User: The target is HsaB, the reductase subunit of a flavin-dependent monooxygenase from Rhodococcus jostii.

Target sequence: MSEVTGDGAVAAEAIDPRRFRTVLGQFCTGVTIITTIDDGVPVGFACQSFAALSLEPPLVLFCPTKTSRSWAAIERSGIFCVNVLAEEQQSTCARFGSRDPDKFAGIDWTESPLGSPILTGSLAHIDCSLESVHDGGDHWVAFGRVSSLSEIREERPLLFYRGQYTGIEPDKTVPAPWRDDLEAFLTTSSEDTWL

Starting minibinder: GVEAFIFIDDNEITFYIEDGDNYAATYFDPDDGDISAESSFDDLTDEIIELAVAHFRNFFGDFNEDVAEELKALLEALQ

Folding the sequences together gives this model.
């Protein structure tokens, strides 16, 4: 079933998009809502393609489709906030996927230092300016320069695995050995020590 | 067995119902509200259609019910 191409290489079979998505869905991710302000109007969308990129300079990335209107809003504004969703925010994620044009109805938010919506209840948020945009086929790869980082809420993350919302099972989490040692030490030592 | 998948992108949420090598797929664009569907089943059954619509509804909860009804009609047209 192989075919020789013009350079003598055996042509690879075309990748079935469904199979591609199914295999990639085995990689558990968090869920983010990426937000911006476009001409005074809040804009946001759900995003799984978020990743940390660099410490120096401090960069993150996400990969919007080239036809996304929400991406066009970020491109115009030059700013965005990455809202890392907590487990209780499944309905927030669903709202941003709704056909309702008022995506922010019923969602409390405040303005970040750069001007992007910070969604109340988020596990954490990352306030960014748009650094650069790179070609990624049918998507862009957008780099964000991190301007500020939130405090972290003590909540479980909203996770996405095999097309299902899920979370961390508290009784089945395997803690890192360092974390267990630290927690045991803090429990038996005076409070307020940072070791 | 029958499995359900969702893949989330910024302007495309894709829902799959899979049974062996066959699937019913739903493509929903939250930016413009467009929905489309496809099926690899030779005989797409009412049972698979009901699972696909239920899968969509479970993800959105109370949102997009009008879209869920559109999805049902799209899948019925593929039968």
């Amino acid at each position: 079933m192989s075919e020789v191409t013009g350079d003598g290489a055996v042509a690879a079979e075309a990748i079935d998009p469904r199979r591609f998505r199914t295999v990639l869905g085995q990689f558990c991710t968090g869920v983010t809502i990426i937000t911006t302000i476009d001409d005074g109007v809040p804009v946001g969308f759900a995003c799984q393609s978020f990743a940390a990129l660099s410490l120096e300079p401090p960069l993150v990335l996400f990969c919007p489709t080239k036809t996304s209107r929400s991406w066009a809003a970020i491109e115009r504004s030059g700013i965005f906030c990455v809202n890392v969703l907590a487990e209780e925010q499944q309905s927030t994620c669903a709202r941003f996927g709704s056909r309702d044009p008022d995506k922010f109805a019923g969602i409390d938010w405040t303005e970040s230092p750069l001007g992007s919506p910070i969604l109340t209840g988020s596990l954490a948020h990352i306030d960014c300016s748009l650094e650069s945009v790179h070609d990624g086929g049918d998507h862009w790869v957008a780099f964000g320069r991190v301007s500020s980082l939130s405090e972290i809420r003590e909540e479980r993350p909203l996770l996405f695995y095999r097309g299902q919302y899920t979370g961390i099972e508290p009784d089945k989490t395997v803690p890192a050995p360092w974390r267990d040692d630290l927690e045991a030490f803090l429990t038996t030592s005076s409070e307020d020590t940072w070791l | 067995g029958v499995e359900a998948f969702i893949f989330i992108d910024d302007n495309e949420i894709t829902f799959y119902i899979e049974d062996g090598d066959n699937y019913a797929a739903t493509y929903f664009d939250p930016d413009d509200g467009d929905i489309s569907a496809e099926s690899s089943f030779d005989d797409l059954t009412d049972e698979i259609i009901e699972l696909a619509v239920a899968h969509f509804r479970n993800f959105f909860g109370d949102f997009n019910e009008d879209v869920a009804e559109e999805l049902k009609a799209l899948l019925e047209a593929l039968q």

Expert: All structures and effects on binding described here are computed, and none has been tested experimentally.

User: What does F5Y+I6V+Y16E+N64F do to the starting binder?

Expert: Predicted affinity decreases sharply, and the binder can no longer be placed reliably. Among the groups removed are the Tyr16 side chain, which lies against target Arg18 and Arg21, and the Asn64 amide, which hydrogen-bonds to the backbone of target Gly97 and Arg99. Either loss could matter.

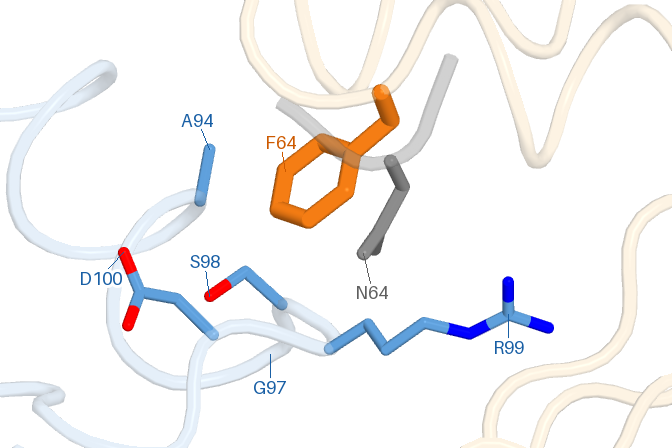
N64F near target Gly97, Ser98 and Arg99, with the old side chain gray, the new one orange and target residues blue. Here and below, any dashes link polar atoms that lie close in one sampled model; a bond that most other predictions lack is treated as absent in the text.

User: Back on the starting design, what about I8L+Y23E+F63A?

Expert: It is predicted to be deleterious. Binder Glu23 gains a salt bridge to target Arg18, and Leu8 reaches target Ala46 and Tyr165 but loses a backbone hydrogen bond to Gln48. Alanine gives up Phe63's packing against target Ala94, Arg95 and Ser98, a plausible cost.

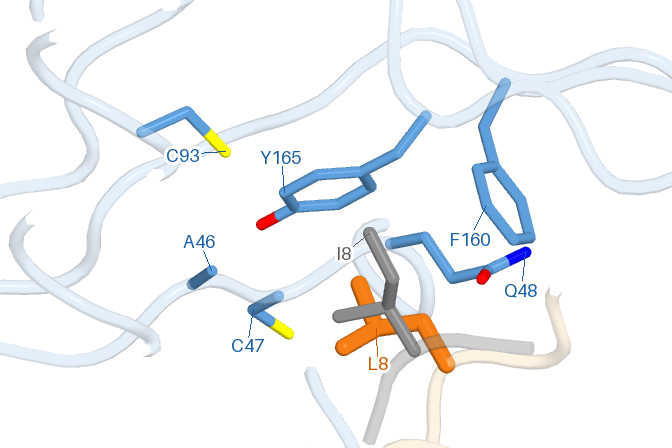
I8L among target Ala46, Gln48, Phe160 and Tyr165.

User: And I6Y+E18Y+D32E+H55N?

Expert: This design is computed to be unfavorable. Binder Tyr6 adds hydrogen bonds to the target backbone, and Glu32 pairs with target Arg69. However, replacing Glu18 removes a salt bridge to target Arg18 and a hydrogen bond to Thr22, while binder Phe5 loses its packing.

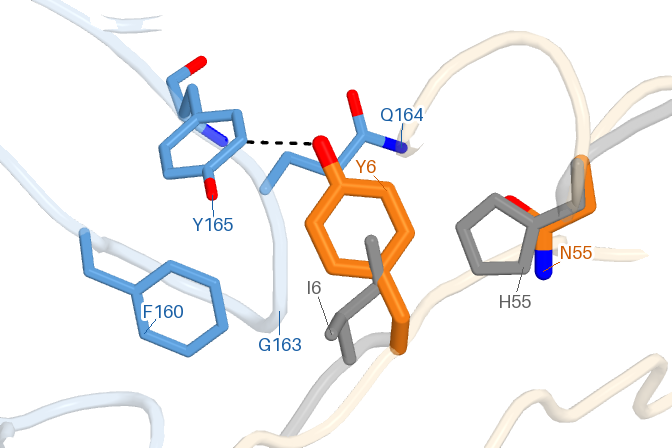
I6Y and H55N beside target Phe160, Gly163 and Tyr165.

User: What happens with N64T alone?

Expert: Predicted affinity decreases greatly, with no trustworthy bound arrangement. Threonine is also polar, but it probably lacks the reach and geometry that let asparagine bond to the backbone of target Gly97 and Arg99.

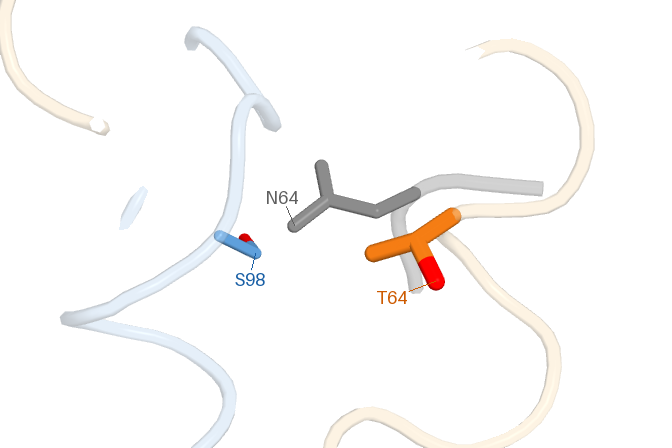
N64T near target Ser98, with the old binder overlaid on the new pose.

User: How does I6V+D9F+P30A+D31E fare?

Expert: It is predicted to be neutral. The replacements largely keep their partners: Val6 touches target Phe160 and Gly163, Ala30 stays against target Gly97, and Glu31 still bonds to target Ser70. Binder Phe9 rests on target His139, though without aspartate's hydrogen bond.

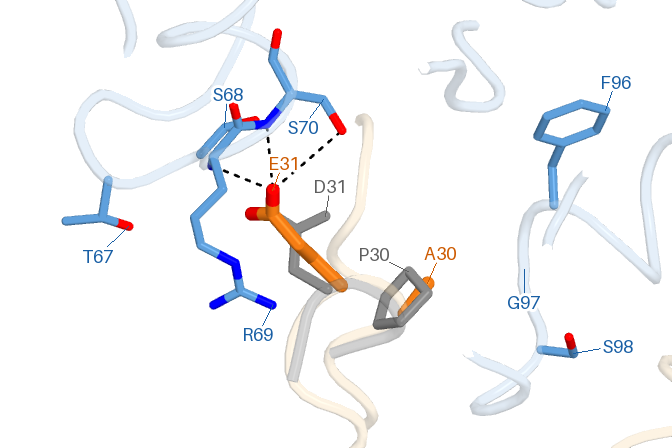
D31E and P30A with target Arg69, Ser70 and Gly97.

User: What about I6Q+N11H+Y23Q+F59V?

Expert: Predicted affinity decreases. Binder Gln6, His11 and Gln23 preserve their predecessors' contacts, whereas Val59 cannot reproduce Phe59's packing against target Phe160 and Tyr165. Shrinking that ring is the likeliest cause, though it is not isolated.

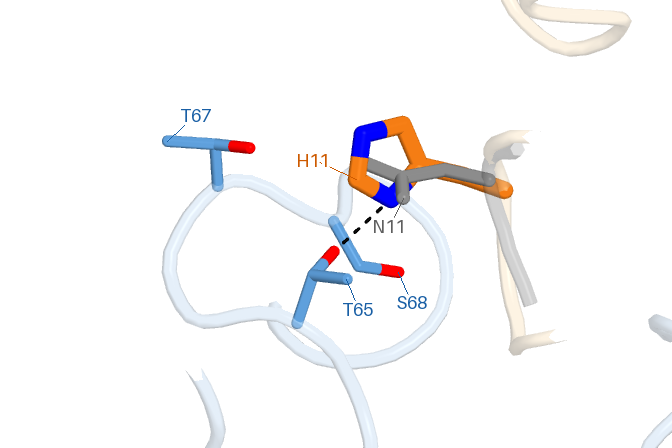
N11H beside target Thr65, Thr67 and Ser68.

User: And D32V by itself?

Expert: Predicted affinity is essentially unchanged. Both aspartate and valine only graze target Arg69, so the charge seems to contribute little in this design.

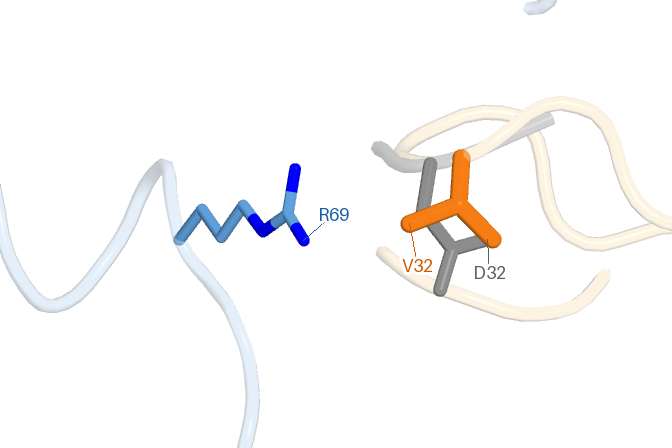
D32V next to target Arg69.

User: What does D31E do alone?

Expert: It is predicted to be neutral. The longer acid keeps its contacts with target Arg69 and Ser70 and adds a hydrogen bond to Ser68. Elsewhere, binder Ile8 loses hold of target Gln48, so gains and losses may cancel.

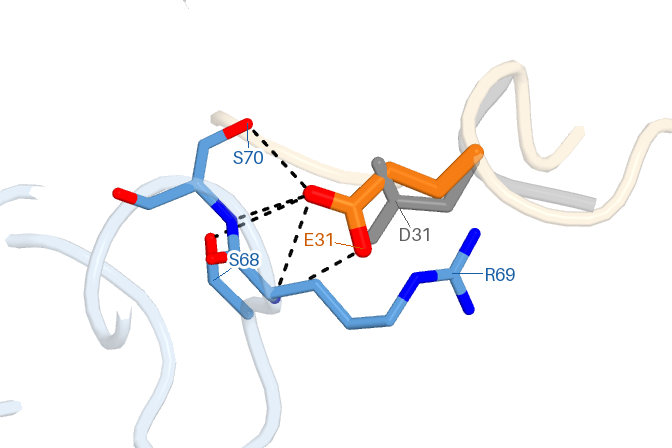
D31E with target Ser68, Arg69 and Ser70, the old binder superimposed on the new pose.

User: How about F7E+T14Q+G33D?

Expert: The combination is computed to be unfavorable. Binder Glu7 and Asp33 form salt bridges to target Arg21 and Arg99, respectively. Yet Gln14 hardly reaches target Arg21, where threonine packs, and binder Phe5 leaves target Thr22 and Arg162. Exposed charge pairs may not repay lost packing.

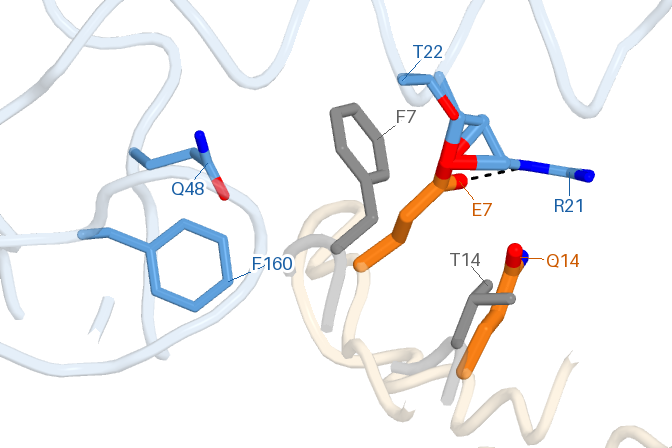
F7E and T14Q around target Arg21 and Thr22.

User: What comes of N11P+Y16D+F63L+N64M?

Expert: Predicted affinity decreases. Binder Met64 lies against target Ser98 and Arg99 without asparagine's hydrogen bonds, and Pro11 loses those to target Thr65 and Thr67. Asp16 trades aromatic packing for a salt bridge to target Arg21, while Leu63 loses target Ser98. These effects cannot be separated.

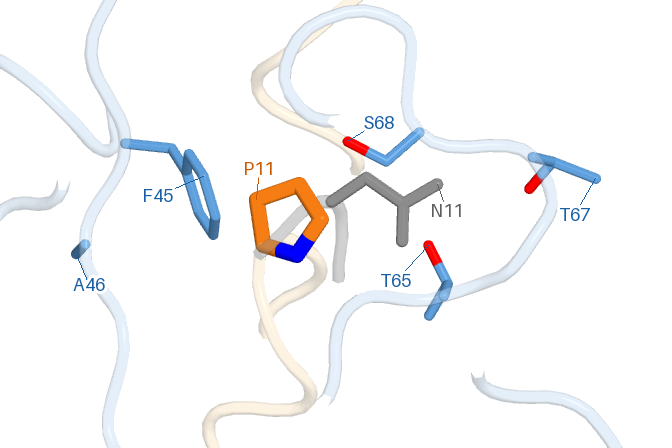
N11P near target Phe45, Thr65 and Ser68.

User: And I6Y+Y16W+D32K+F63Y?

Expert: It is predicted to be neutral, so the start remains the best design so far. Binder Tyr63 keeps an aromatic ring against target Ala94, Arg95 and Ser98. Tyr6 gains a backbone bond to target Gly163 but leaves Phe160, Trp16 retains only target Arg18, and Lys32 leans on target Arg69.

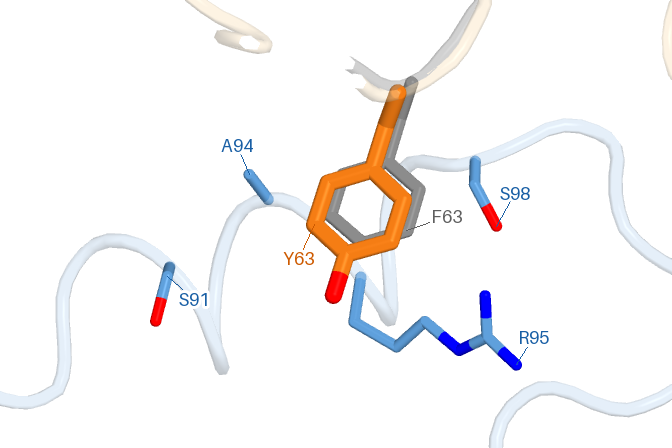
F63Y beside target Ala94, Arg95 and Ser98.

User: What about I6T+F7W+Y16T+I17V?

Expert: Predicted affinity increases, making this the best design so far. Binder Thr6 stays against target Phe160 and hydrogen-bonds to Gly163 through both backbone and side chain. The larger Trp7 extends from target Arg21 to Leu24. These gains plausibly outweigh losing Tyr16's contacts, as neither Thr16 nor Val17 steadily touches the target.

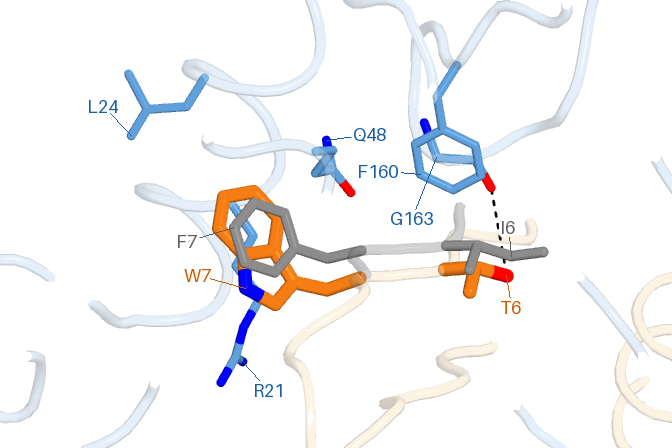
I6T and F7W with target Arg21, Leu24, Phe160 and Gly163.

User: With those carried forward, what does W7D+D10M+F59M+N64L do?

Expert: It is predicted to be strongly deleterious, and no dependable complex emerges. It removes the Trp7 and Phe59 rings, the Asn64 amide, and the Asp10 carboxylate that bonds to target Thr65 and Ser68. The N64T result makes position 64 a suspect, but any of them could contribute.

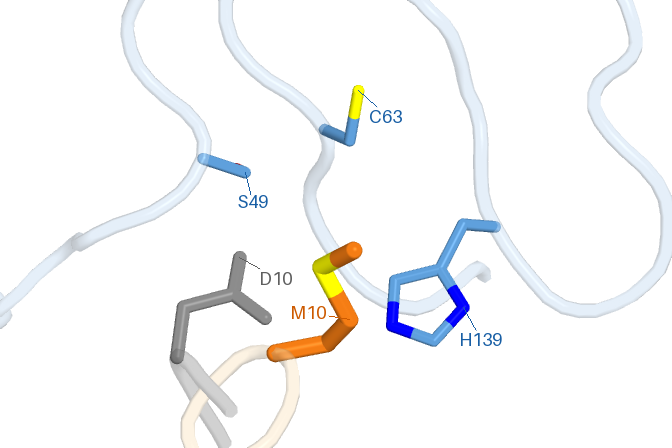
D10M near target Ser49, Cys63 and His139, with the old binder overlaid on the new pose.

User: And T6Q+N11F+N64S?

Expert: Predicted affinity decreases steeply, leaving the binder's placement uncertain. Phe11 cannot supply asparagine's side-chain hydrogen bonds to target Thr65 and Thr67, and Ser64 may be too short to bridge the backbone of target Gly97 and Arg99.

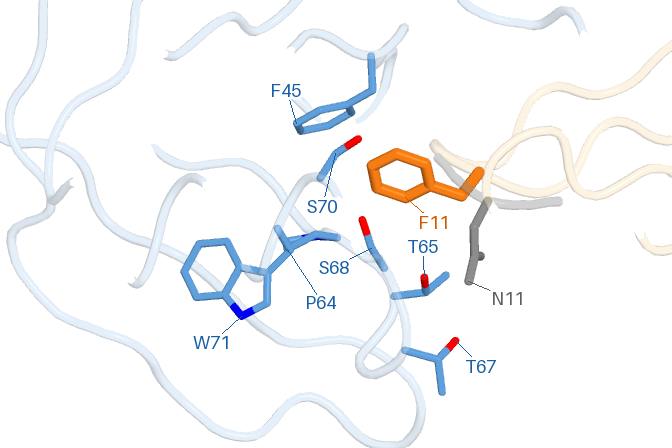
N11F among target Phe45, Thr65, Thr67 and Ser68.

User: What does I8L do on its own?

Expert: It is predicted to be slightly beneficial and joins the best design so far. Both isomers pack against target Phe160, so the contacts do not explain the gain. It does suggest that leucine is not what hurts I8L+Y23E+F63A, although the background differs.

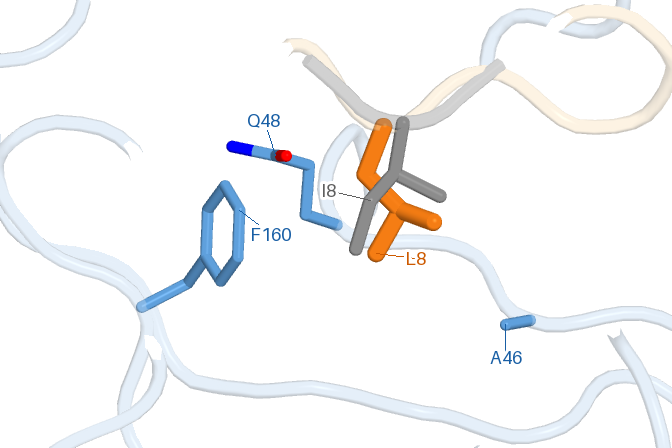
I8L beside target Ala46, Gln48 and Phe160.

User: How does F5Y+T6V+W7F+D32T compare?

Expert: It is computed to be unfavorable. Binder Phe5 nestles among target Arg21, Thr22, Gly25, Arg162 and Gly163, whereas Tyr5 only skims that site, perhaps because its hydroxyl does not fit. Val6 loses threonine's side-chain hydrogen bond, while Phe7 and Thr32 keep much the same contacts.

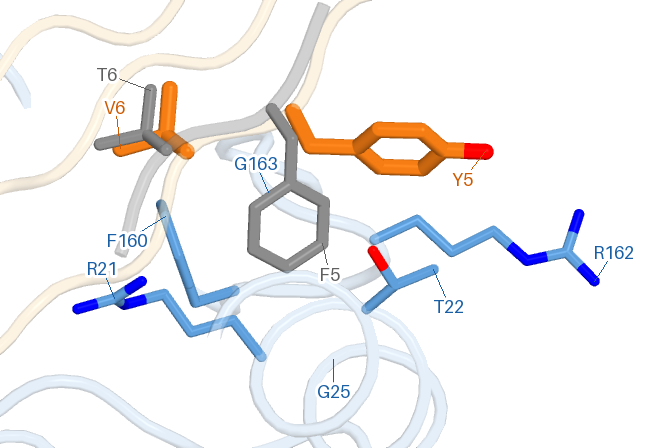
F5Y and T6V with target Thr22, Gly25, Arg162 and Gly163.

User: What about N11P+A25E+P30S?

Expert: Predicted affinity increases, and this becomes the best design so far. Where Ala25 makes no lasting contact, binder Glu25 forms salt bridges to target Arg18 and Arg21, the likeliest source of the gain. Ser30 keeps proline's contacts with target Gly97 and Lys103. Pro11 stays against target Ser68 but gives up asparagine's hydrogen bonds.

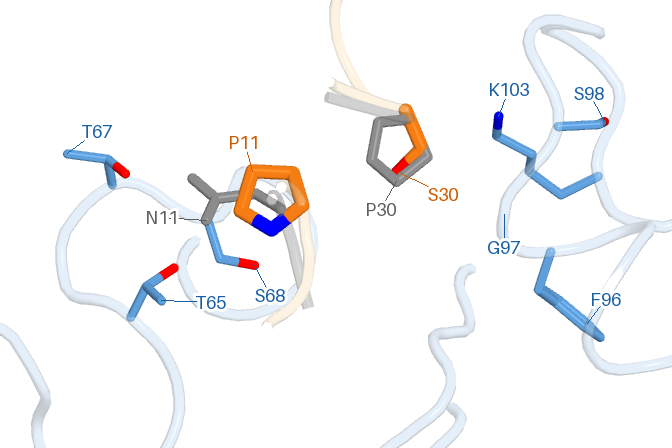
P30S and N11P near target Ser68, Gly97 and Lys103.

User: From there, what does T6S+F60S+F63T do?

Expert: It is predicted to be deleterious. Binder Ser6 loses target Phe160, Ser60 gives up most of the packing on target Ala94 and Gly97, and Thr63 loses target Ser98. Binder Phe5 also loosens. The smaller side chains probably leave too much surface uncovered.

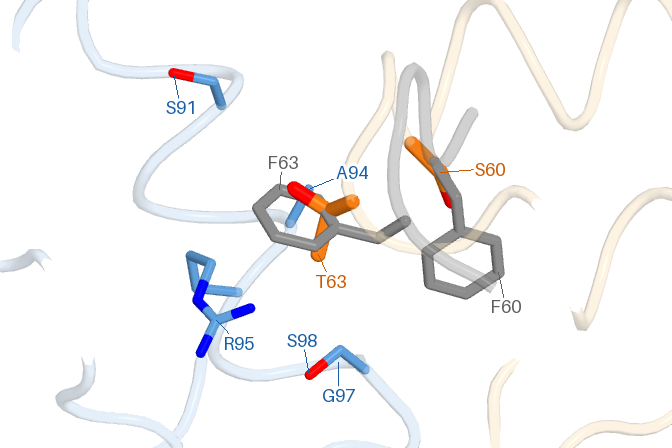
F63T and F60S beside target Ala94, Arg95, Gly97 and Ser98.

User: And P11N+D32Q+F60T?

Expert: Predicted affinity decreases. Restoring binder Asn11 does not restore its earlier hydrogen bonds. Gln32 swaps the salt bridge that Asp32 now makes with target Arg69 for a bond to the backbone of target Thr67. Thr60 merely brushes target Ala94, again suggesting that the ring matters.

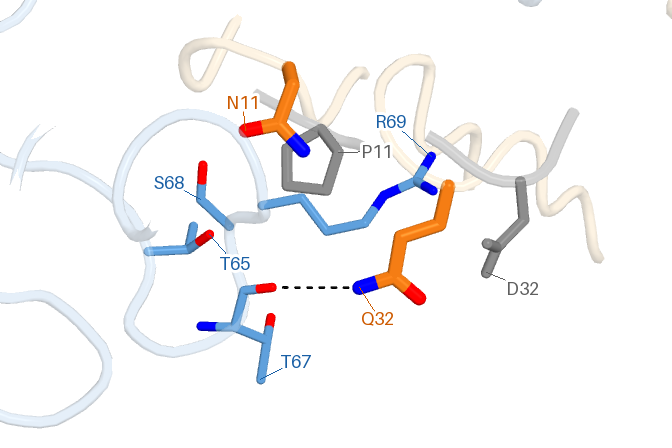
P11N and D32Q with target Thr65, Thr67, Ser68 and Arg69.

User: Which design is best overall?

Expert: The one carrying I6T+F7W+I8L+N11P+Y16T+I17V+A25E+P30S. Its predicted affinity increases greatly over the start, though its modeled interface is only moderately confident.

Final sequence: GVEAFTWLDDPEITFTVEDGDNYAETYFDSDDGDISAESSFDDLTDEIIELAVAHFRNFFGDFNEDVAEELKALLEALQ

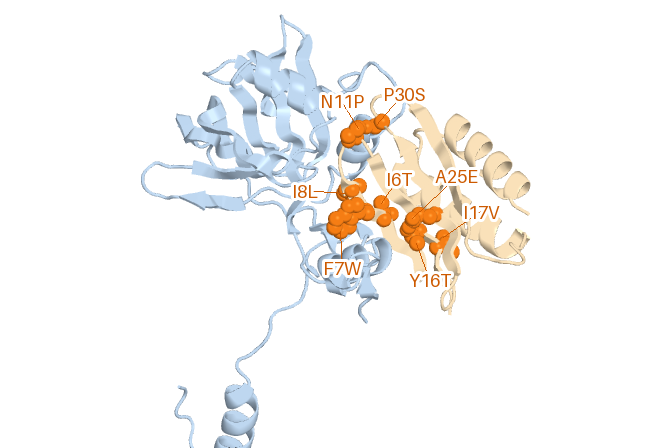
The final complex, with the target pale blue, the binder pale orange and side chains that differ from the start as orange spheres.

User: What does this target want from a binder?

Expert: The predictions favor a largely hydrophobic first strand: Phe5 between target Thr22 and Arg162, Trp7 against target Phe20, Arg21 and Leu24, and Leu8 on target Phe160, with Thr6 pairing backbones with target Gly163. They also favor aromatic rings at binder positions 59, 60 and 63, covering target Tyr165 and the stretch from Ala94 to Ser98.

Acids suit the target's arginines when well placed: binder Glu25 meets target Arg18 and Arg21, Asp32 meets target Arg69, and the unvaried Asp66 and Glu70 meet target Arg99. Most of these preferences are inferred from combined mutations.

The clearest preference is for binder Asn64 against the target backbone at Arg99, since every design replacing it has lower predicted affinity. The predictions also argue against shrinking the rings at positions 59, 60 and 63, or adding salt bridges at the expense of packing.